# Nanobody replacements against a hemerythrin domain-containing protein

The target was a hemerythrin domain-containing protein from Chitinophagaceae.

Target sequence: MALKRSPQLQPFSREHHEGLLLAWKIRRGLASGIALPRIADYVLWYWNRALEDHFRREEAAFHPALPGAPGLQRMQEEHEEIEGLLQVLAQIPDEALLEEIAAKVHDHIRFEERELFPWIEEALGTERLDALQVLIEGKKENAGPGWADEFWR

Starting nanobody, numbered sequentially along the chain: QVQLQESGGGLVMTGGSLRLSCAVSGRISSLSLTAWFRQAPGKEREFVSGMLKKKSRAYSADSVKDRFTISRDKTKNTVYLQMNSLKPEDTAVYYCAALDKSQSINIKFNDDTGYWGQGTQVTVSS

Modelled complex:
């Protein structure tokens, strides 16, 4: 199904594309036999660079606007699950753990794009989405150094 | 605050078994990861096994994966490490540790992050 994303949510959807790429890179590295610490280092780098901020902005924008909504409860639970898996990854790189992280990130993004965001668009409408736009866009900052070890190539 | 107290260490022969306990008290609802670490003489502290609050799955270092099992009893707020087929290489001080949900993911457990018990000695003799 090809849906046009509300302009106010497009920044999150662009970031979701990068998150799907993260999941793909993990799986590519595992399939290619890349040393697990190299994959884990990238995942933790990506969390600090982008994914933590993405989760926090979703939470800050949506929970106050739609308190107690079941879809937001699921969003929060999946965020906490991914964060817990990353806390373990920081202690030990592990193949099954990396596979689980890739799957959970992929499935979480699909849930948000296919189920949660359409519901949010309907529940809030244009005017209330406009009010959230500053939170959703966040503060643009220049990125630090990129990632040099492109093991997925 | 969270307090962790280990017990169950001691001297055991190669091939033997031991169960360590970690009593957890205080504000435990904020914890996400509870784990066992160990430190052998002259070595750095290393991760042994850990368990997330909301998952039954455990994560263990490869060197102990087939021999050590972490578990918990929520009614007693206690985390256990069952150690089987012990080897002299397992000799170490074993620490119970816990990480708060708000802790930075890129920080390994150390004296400045997370909560730590005082440790319990395990000695495996040949």
């Amino acid at each position: 199904m090809a849906l046009k994303r509300s302009p106010q949510l497009q920044p999150f959807s662009r970031e979701h594309h990068e998150g799907l790429l993260l999941a793909w890179k993990i799986r590519r590295g595992l399939a290619s036999g890349i040393a697990l610490p190299r994959i884990a280092d990238y995942v933790l780098w990506y969390w600090n660079r982008a994914l933590e901020d993405h989760f926090r902005r979703e939470e800050a924008a949506f929970h106050p606007a739609l308190p107690g909504a079941p879809g937001l409860q699921r969003m929060q639970e999946e965020h906490e699950e991914i964060e817990g898996l990353l806390q373990v990854l920081a202690q030990i790189p592990d193949e099954a753990l990396l596979e689980e992280i890739a799957a959970k990130v992929h499935d979480h993004i699909r849930f948000e794009e296919r189920e949660l965001f359409p519901w949010i668009e309907e529940a809030l409408g244009t005017e209330r989405l406009d009010a959230l736009q500053v939170l959703i866009e966040g503060k643009k900052e220049n990125a630090g150094p990129g990632w040099a070890d492109e093991f997925w190539r | 605050q969270v307090q962790l107290q280990e017990s169950g260490g001691g001297l055991v022969m190669t091939g033997g078994s031991l169960r360590l306990s970690c009593a957890v008290s205080g504000r435990i609802s904020s914890l996400s990861l509870t784990a066992w670490f160990r430190q052998a003489p002259g070595k750095e502290r290393e991760f042994v096994s850990g368990m997330l609050k909301k998952k039954s799955r455990a994560y263990s270092a490869d060197s102990v994966k087939d021999r050590f099992t972490i578990s918990r009893d929520k009614t007693k707020n206690t985390v256990y490490l069952q150690m089987n087929s012990l080897k002299p290489e397992d000799t170490a001080v074993y620490y119970c540790a816990a990480l708060d949900k708000s802790q930075s993911i890129n920080i390994k457990f150390n004296d400045d992050t997370g909560y730590w018990g005082q440790g319990t000695q395990v000695t495996v003799s040949s």

All structures and binding effects described here came from computation rather than measurement.

## Step 1: Position 52

The first replacement was L to F at position 52, in the binder's CDR2. L52 had packed against G84, L85 and V88 on a target helix. The mutation was predicted to severely compromise affinity, and the starting sequence remained the working design.

F52 reached the same target residues, but binder L33 lost contact with target V88, and binder K65 lost its salt bridge to target D94. Glycine leaves room on a helix surface for a close approach, and the ring probably overfilled a space that suited leucine.

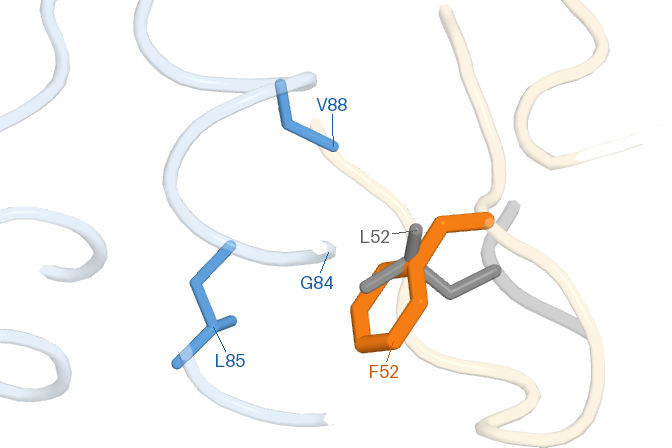
L to F at position 52 beside target G84, L85 and V88, with the old side chain in gray, the new one in orange and target residues in blue. In every panel, a dashed line is a polar contact in that particular model; the text goes by what most predictions agree on, which may be fewer bonds.

## Step 2: Position 109

The replacement was F to S at position 109, in CDR3, where the ring had rested against target Q91. In silico, the variant's affinity was on par with the working design, which was retained.

S109 made no persistent contact with the target, while F37 of the binder framework came to lie against Q91. This may have compensated for the missing ring, which appeared dispensable.

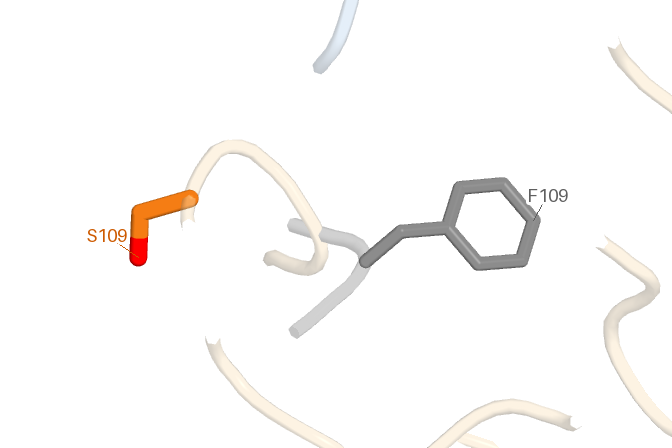
F to S at position 109, with the old binder laid onto the new pose and no target residue near enough to draw.

## Step 3: Position 105

This step changed I to M at position 105, in CDR3. I105 had nestled among target W47, E83, L86 and Q87, spanning two helices. Computationally, the binder carrying M105 bound comparably to the working design, and it was not adopted.

M105 left that site and lay against target E52. Binder I107 took up contacts with target L86 and Q87, and binder K101 formed a salt bridge with target E80. The loop seemed to have rearranged so that another aliphatic side chain covered part of the vacated patch.

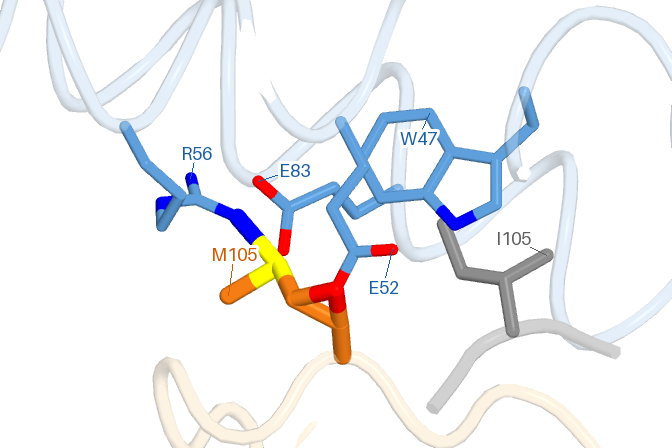
I to M at position 105, with the old binder laid onto the new pose, near target W47, E52, R56 and E83.

## Step 4: Position 114

The replacement was G to A at position 114, a CDR3 residue with no lasting target contact. The mutant was expected to bind less avidly than the working design and was discarded.

A114 also stayed clear of the target. Elsewhere, binder F37, K101 and I107 gained contacts with target Q91, E80 and L44, respectively, which did not explain the decline. Glycine permits backbone angles that alanine disfavors, so the loop's shape may have depended on it.

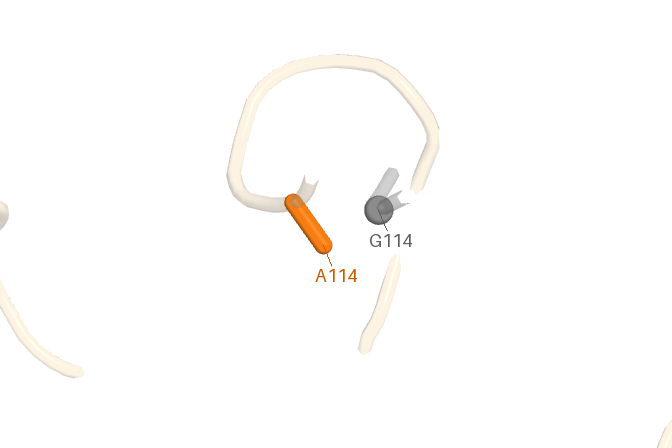
G to A at position 114, with no target residue close enough to show.

## Step 5: Positions 54 and 57

Two CDR2 replacements were made together, K to Y at position 54 and R to F at position 57. K54 had only grazed target E80, whereas R57 had formed a salt bridge with target E100. With the working design as the baseline, the pair sharply lowered predicted affinity, and neither was kept.

Y54 still only grazed E80, and F57 packed against target L85. Binder Y59 lost its hydrogen bond to E100 and gained contact with target D94, while the salt bridge from binder K65 to D94 disappeared. Exchanging positive charges for rings beside an acidic surface may have disturbed CDR2, although the replacements' effects could not be separated.

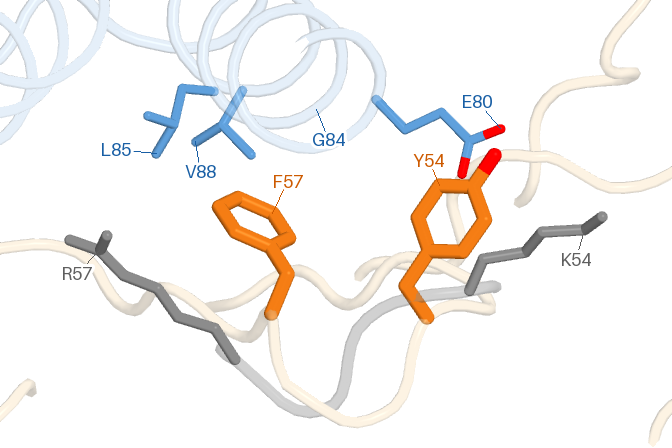
R to F at position 57 and K to Y at position 54, with the old binder laid onto the new pose, near target E80, G84, L85 and V88.

## Step 6: Positions 52 and 105

This step combined L to G at position 52 with I to V at position 105. L52 had covered target G84, L85 and V88, and I105 had contacted target W47, E83, L86 and Q87. The predicted effect on affinity was strongly detrimental, and the working design stood.

V105 kept the isoleucine's partners, but G52 had no stable contact. Binder K55 lost its salt bridge to target E81, while binder N106 gained packing against target N48. Uncovering the hydrophobic patch beneath position 52 was the likelier cause, though neither replacement was tested alone.

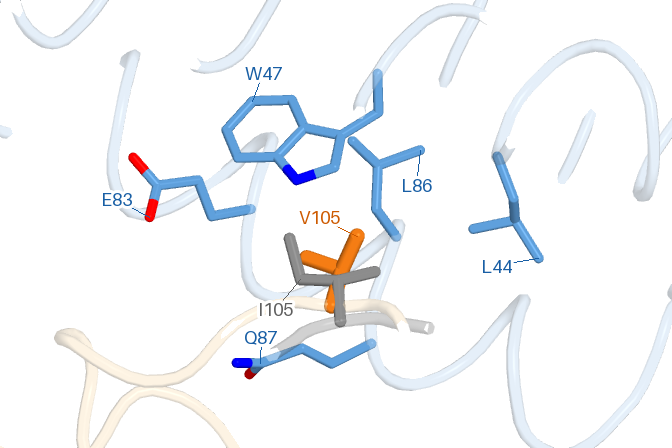
I to V at position 105 among target L44, W47, E83, L86 and Q87.

## Step 7: Position 33

The replacement was L to Y at position 33, in CDR1, where leucine had packed against target Q87 and V88. The mutation was predicted to compromise affinity heavily and was rejected.

Y33 touched only V88. Binder L52 lost target L85, which binder Y59 now contacted, and the salt bridge from binder K65 to target D94 was lost. Binder R57 gained a salt bridge to target E81 but also approached the like-charged target K104. These shifts suggested that tyrosine was too bulky to fit without displacing CDR2.

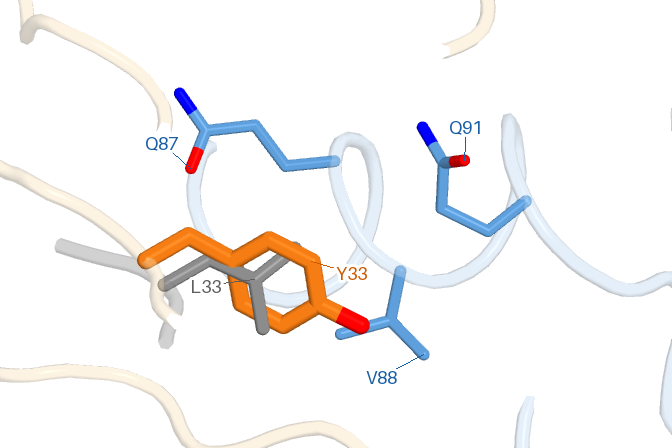
L to Y at position 33 beside target Q87, V88 and Q91.

## Step 8: Position 59

This step changed Y to E at position 59, in CDR2. Y59 had packed against target V88 and L97 and hydrogen-bonded to target E100. In silico, the variant's affinity declined steeply relative to the working design, which stayed in place.

No reliable pose emerged, so new contacts could not be assigned. Glutamate would remove a ring from a hydrophobic surface and bring negative charge near target D94 and E100, and either change could plausibly have undermined the interface.

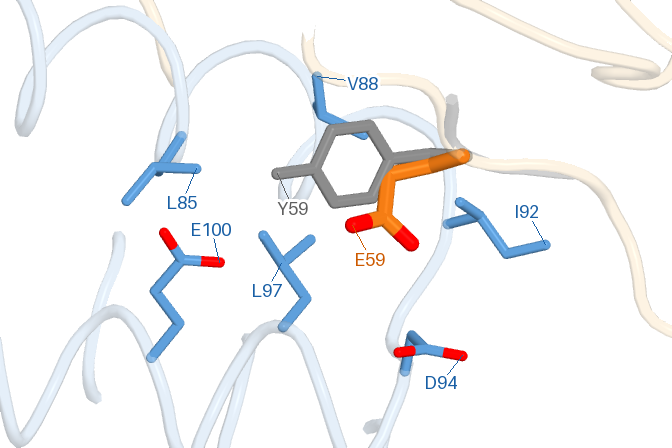
Y to E at position 59 with target L85, V88, I92, D94, L97 and E100.

## Step 9: Position 33

The replacement was L to H at position 33, exchanging the leucine that lay against target Q87 and V88. Computationally, the binder carrying H33 bound very unfavorably compared with the working design, and leucine was retained.

H33 packed against Q87 and hydrogen-bonded to it but did not reach V88. Binder K65 again lost its salt bridge to target D94. Tyrosine had kept V88 and histidine had kept Q87, suggesting that neither polar ring could match leucine's fit against both.

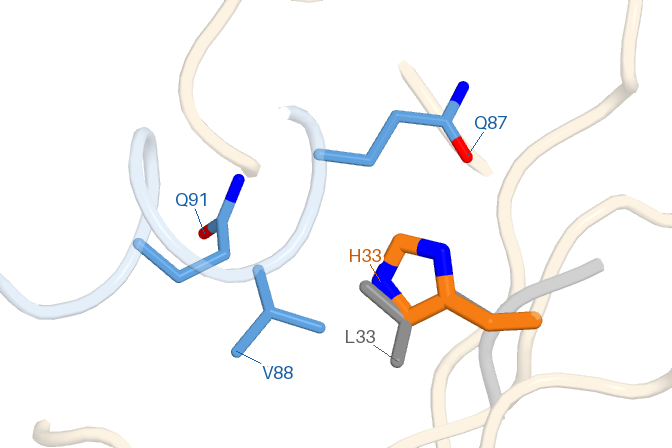
L to H at position 33 next to target Q87, V88 and Q91.

## Step 10: Positions 57 and 107

This step paired R to T at position 57, in CDR2, with I to G at position 107, in CDR3. R57 had formed a salt bridge with target E100, and I107 had brushed target Q91. The double mutant was expected to bind more avidly than the working design, and both replacements were carried forward.

T57 had no sustained target contact, and G107 only skimmed target A90 and Q91. Binder K101 gained a salt bridge with target E80. Glycine may have let CDR3 settle more closely, and threonine may have relieved crowding of positive charge near binder K55 and target K104. Neither could be credited individually, but the R57 salt bridge was dispensable in this combination.

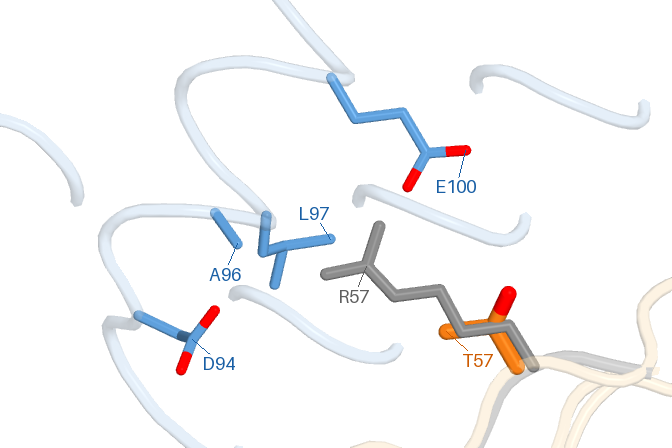
R to T at position 57 near target D94, A96, L97 and E100.

## Step 11: Position 113

The replacement was T to N at position 113, a CDR3 residue that had not engaged the target consistently. With the new working design as the baseline, it left predicted affinity about level and was not adopted.

N113 likewise made no stable contact. Exchanging small polar side chains away from the interface probably changed little that the target encountered.

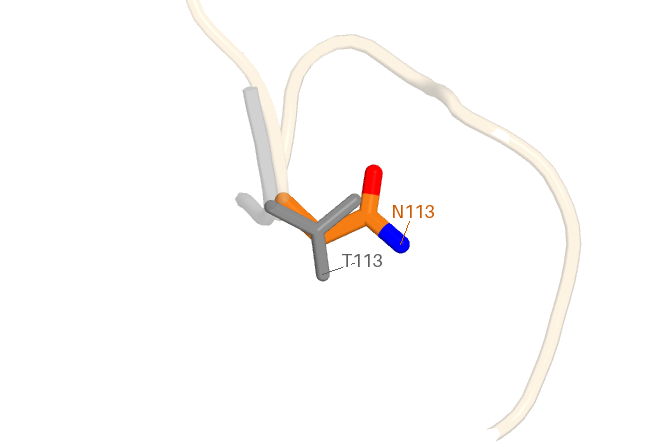
T to N at position 113, with no target residue within drawing range.

## Step 12: Position 33

L to Y at position 33 was tested again, now alongside T57 and G107. L33 had still been packed against target Q87 and V88. The expected effect on affinity was highly detrimental, and the working design was unchanged.

Y33 again contacted only V88. Binder L52 lost V88, binder K55 lost target L85, and binder D100 lost a backbone hydrogen bond to target Q87. New packing of binder K55 on target E81 and binder K101 on target E80 apparently did not compensate. The recurrence in a second background supported a poor fit of the ring itself.

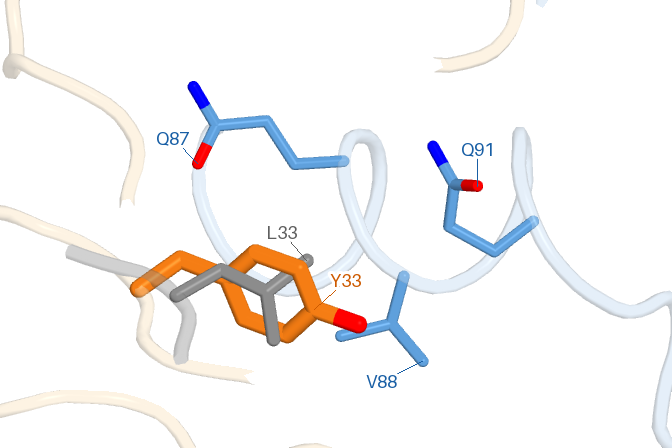
L to Y at position 33 with target Q87, V88 and Q91.

## Step 13: Positions 52 and 105

This step combined L to F at position 52 with I to L at position 105. L52 had rested on target G84, L85 and V88, and I105 on target W47, E83, L86 and Q87. The pair was predicted to compromise affinity severely, and neither was kept.

F52 contacted target E81, G84 and L85 but not V88, and L105 lost E83. The packing of binder K55 moved from L85 to E81. The salt bridge from binder K54 to target E80 and the backbone hydrogen bond from binder D100 to Q87 were both lost. Because F52 alone had caused a large predicted loss in step 1, it was the probable cause, leaving the effect of L105 unresolved.

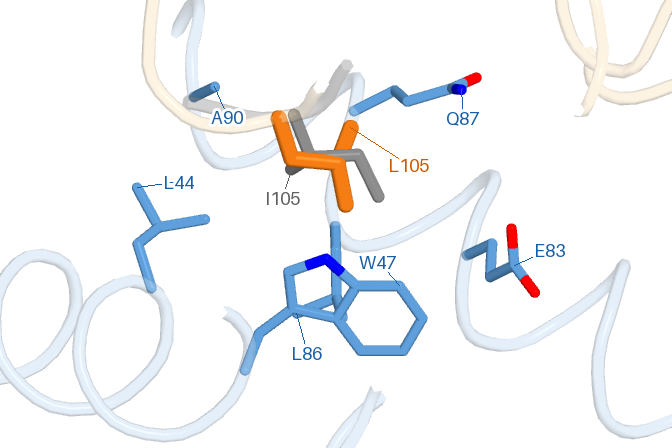
I to L at position 105 among target L44, W47, E83, L86, Q87 and A90.

## Step 14: Position 106

The replacement was N to H at position 106, in CDR3, where asparagine had hydrogen-bonded to target N48. In silico, the variant's affinity roughly matched that of the working design, so N106 stayed.

H106 made only glancing contact with N48. The original hydrogen bond probably contributed little, as is common for polar contacts that compete with water.

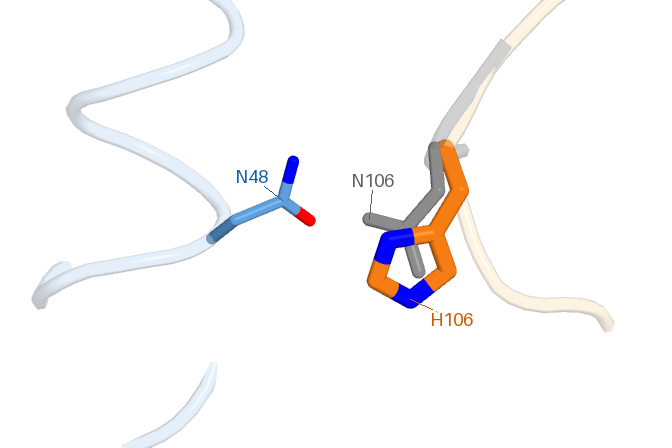
N to H at position 106 beside target N48.

## Step 15: Positions 99 and 106

Two CDR3 replacements were made, L to P at position 99 and N to F at position 106. L99 had packed against target Q87, and N106 had hydrogen-bonded to target N48. Computationally, this binder bound unfavorably compared with the working design and was set aside.

P99 kept the Q87 contact, and F106 lay against target L44 and N48. Binder K53 took over the salt bridge to target E80 from K54, which now touched target E77, and binder F37 met target Q91. Binder L52 and K55 lost their packing on target V88 and L85, respectively. Proline may have constrained the base of CDR3 and shifted the pose, but the phenylalanine could also have been responsible.

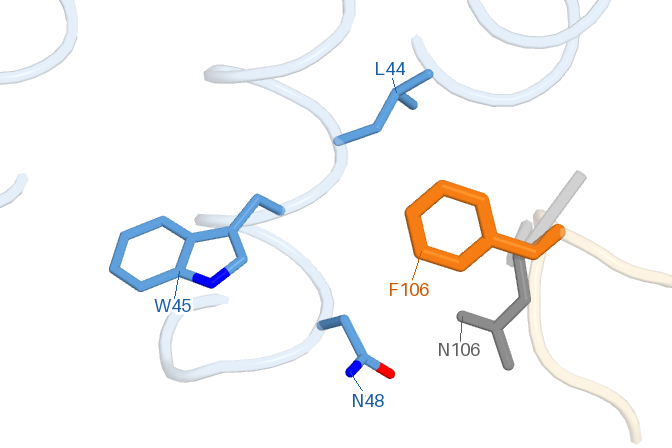
N to F at position 106 near target L44, W45 and N48.

## Step 16: Position 109

The replacement was F to I at position 109. F109 had packed against target Q91 and hydrogen-bonded to it through the backbone. The mutant was expected to bind more avidly than the working design and took its place.

I109 preserved both interactions, and binder I105 gained a backbone hydrogen bond to target N48. Together with the neutral serine result in the earlier background, this suggested that the ring was unnecessary. A more compact hydrophobic side chain may have maintained packing while letting the loop sit better.

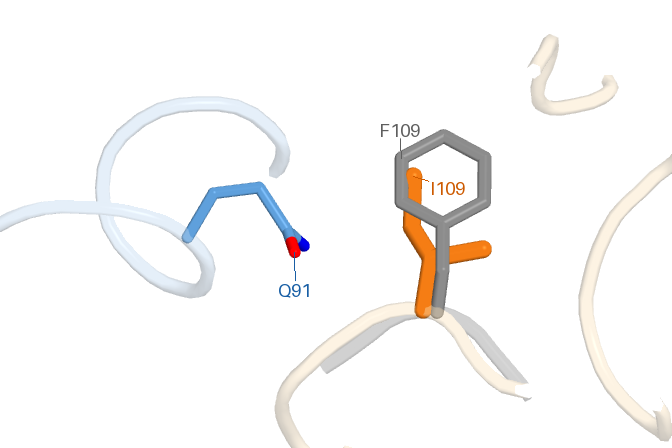
F to I at position 109 against target Q91.

## Step 17: Positions 99 and 107

This step paired L to F at position 99 with G to A at position 107. L99 had packed against target Q87, and G107 had lightly touched target A90 and Q91. With the working design as the baseline, the pair lowered predicted affinity and was not retained.

F99 only brushed Q87, and A107 kept the same light contacts as glycine. The backbone hydrogen bonds from binder I105 to target N48 and from binder I109 to Q91 both disappeared. Added bulk at position 99 or reduced flexibility at position 107 could have altered the loop's path.

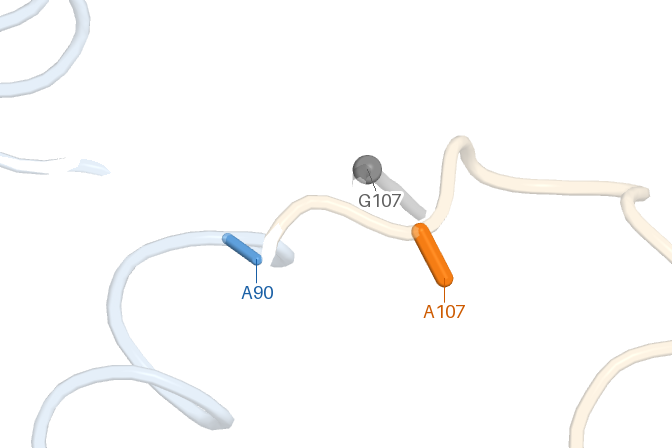
G to A at position 107 beside target A90.

## Final design and target preferences

The best design overall came from step 16. It carried R to T at position 57, I to G at position 107 and F to I at position 109. It was predicted to bind better than the starting nanobody, with a confidently modelled interface.

Final sequence: QVQLQESGGGLVMTGGSLRLSCAVSGRISSLSLTAWFRQAPGKEREFVSGMLKKKSTAYSADSVKDRFTISRDKTKNTVYLQMNSLKPEDTAVYYCAALDKSQSINGKINDDTGYWGQGTQVTVSS

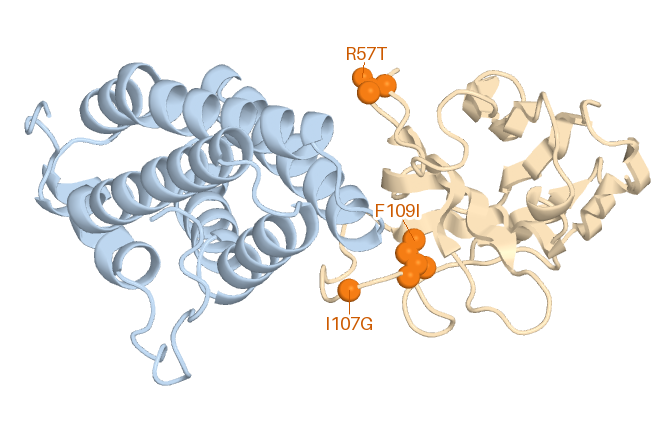
The whole final complex, with the target in pale blue, the binder in pale orange and side chains differing from the start as orange spheres.

The predictions favored close hydrophobic packing on the target helix bearing G84, L85, Q87 and V88. Binder positions 33 and 52 preferred leucine, and position 59 preferred tyrosine, which combined packing on target V88 and L97 with a hydrogen bond to target E100. Around this core, binder K54, K55, K65 and K101 complemented the target's acidic E80, E81, D94 and E100. Position 57 needed no positive charge when threonine was paired with G107.

In CDR3, the favored arrangement placed I105 against target W47 and L86, L99 against target Q87 and I109 against target Q91, with glycines at 107 and 114 and backbone hydrogen bonds to the target. Methionine at 105, histidine at 106 and asparagine at 113 were tolerated without predicted gain. The predictions argued most strongly against rings at 33 or 52 and glutamate at 59. On the weaker evidence of paired replacements, they also disfavored glycine at 52, rings at both 54 and 57, and proline or phenylalanine at 99.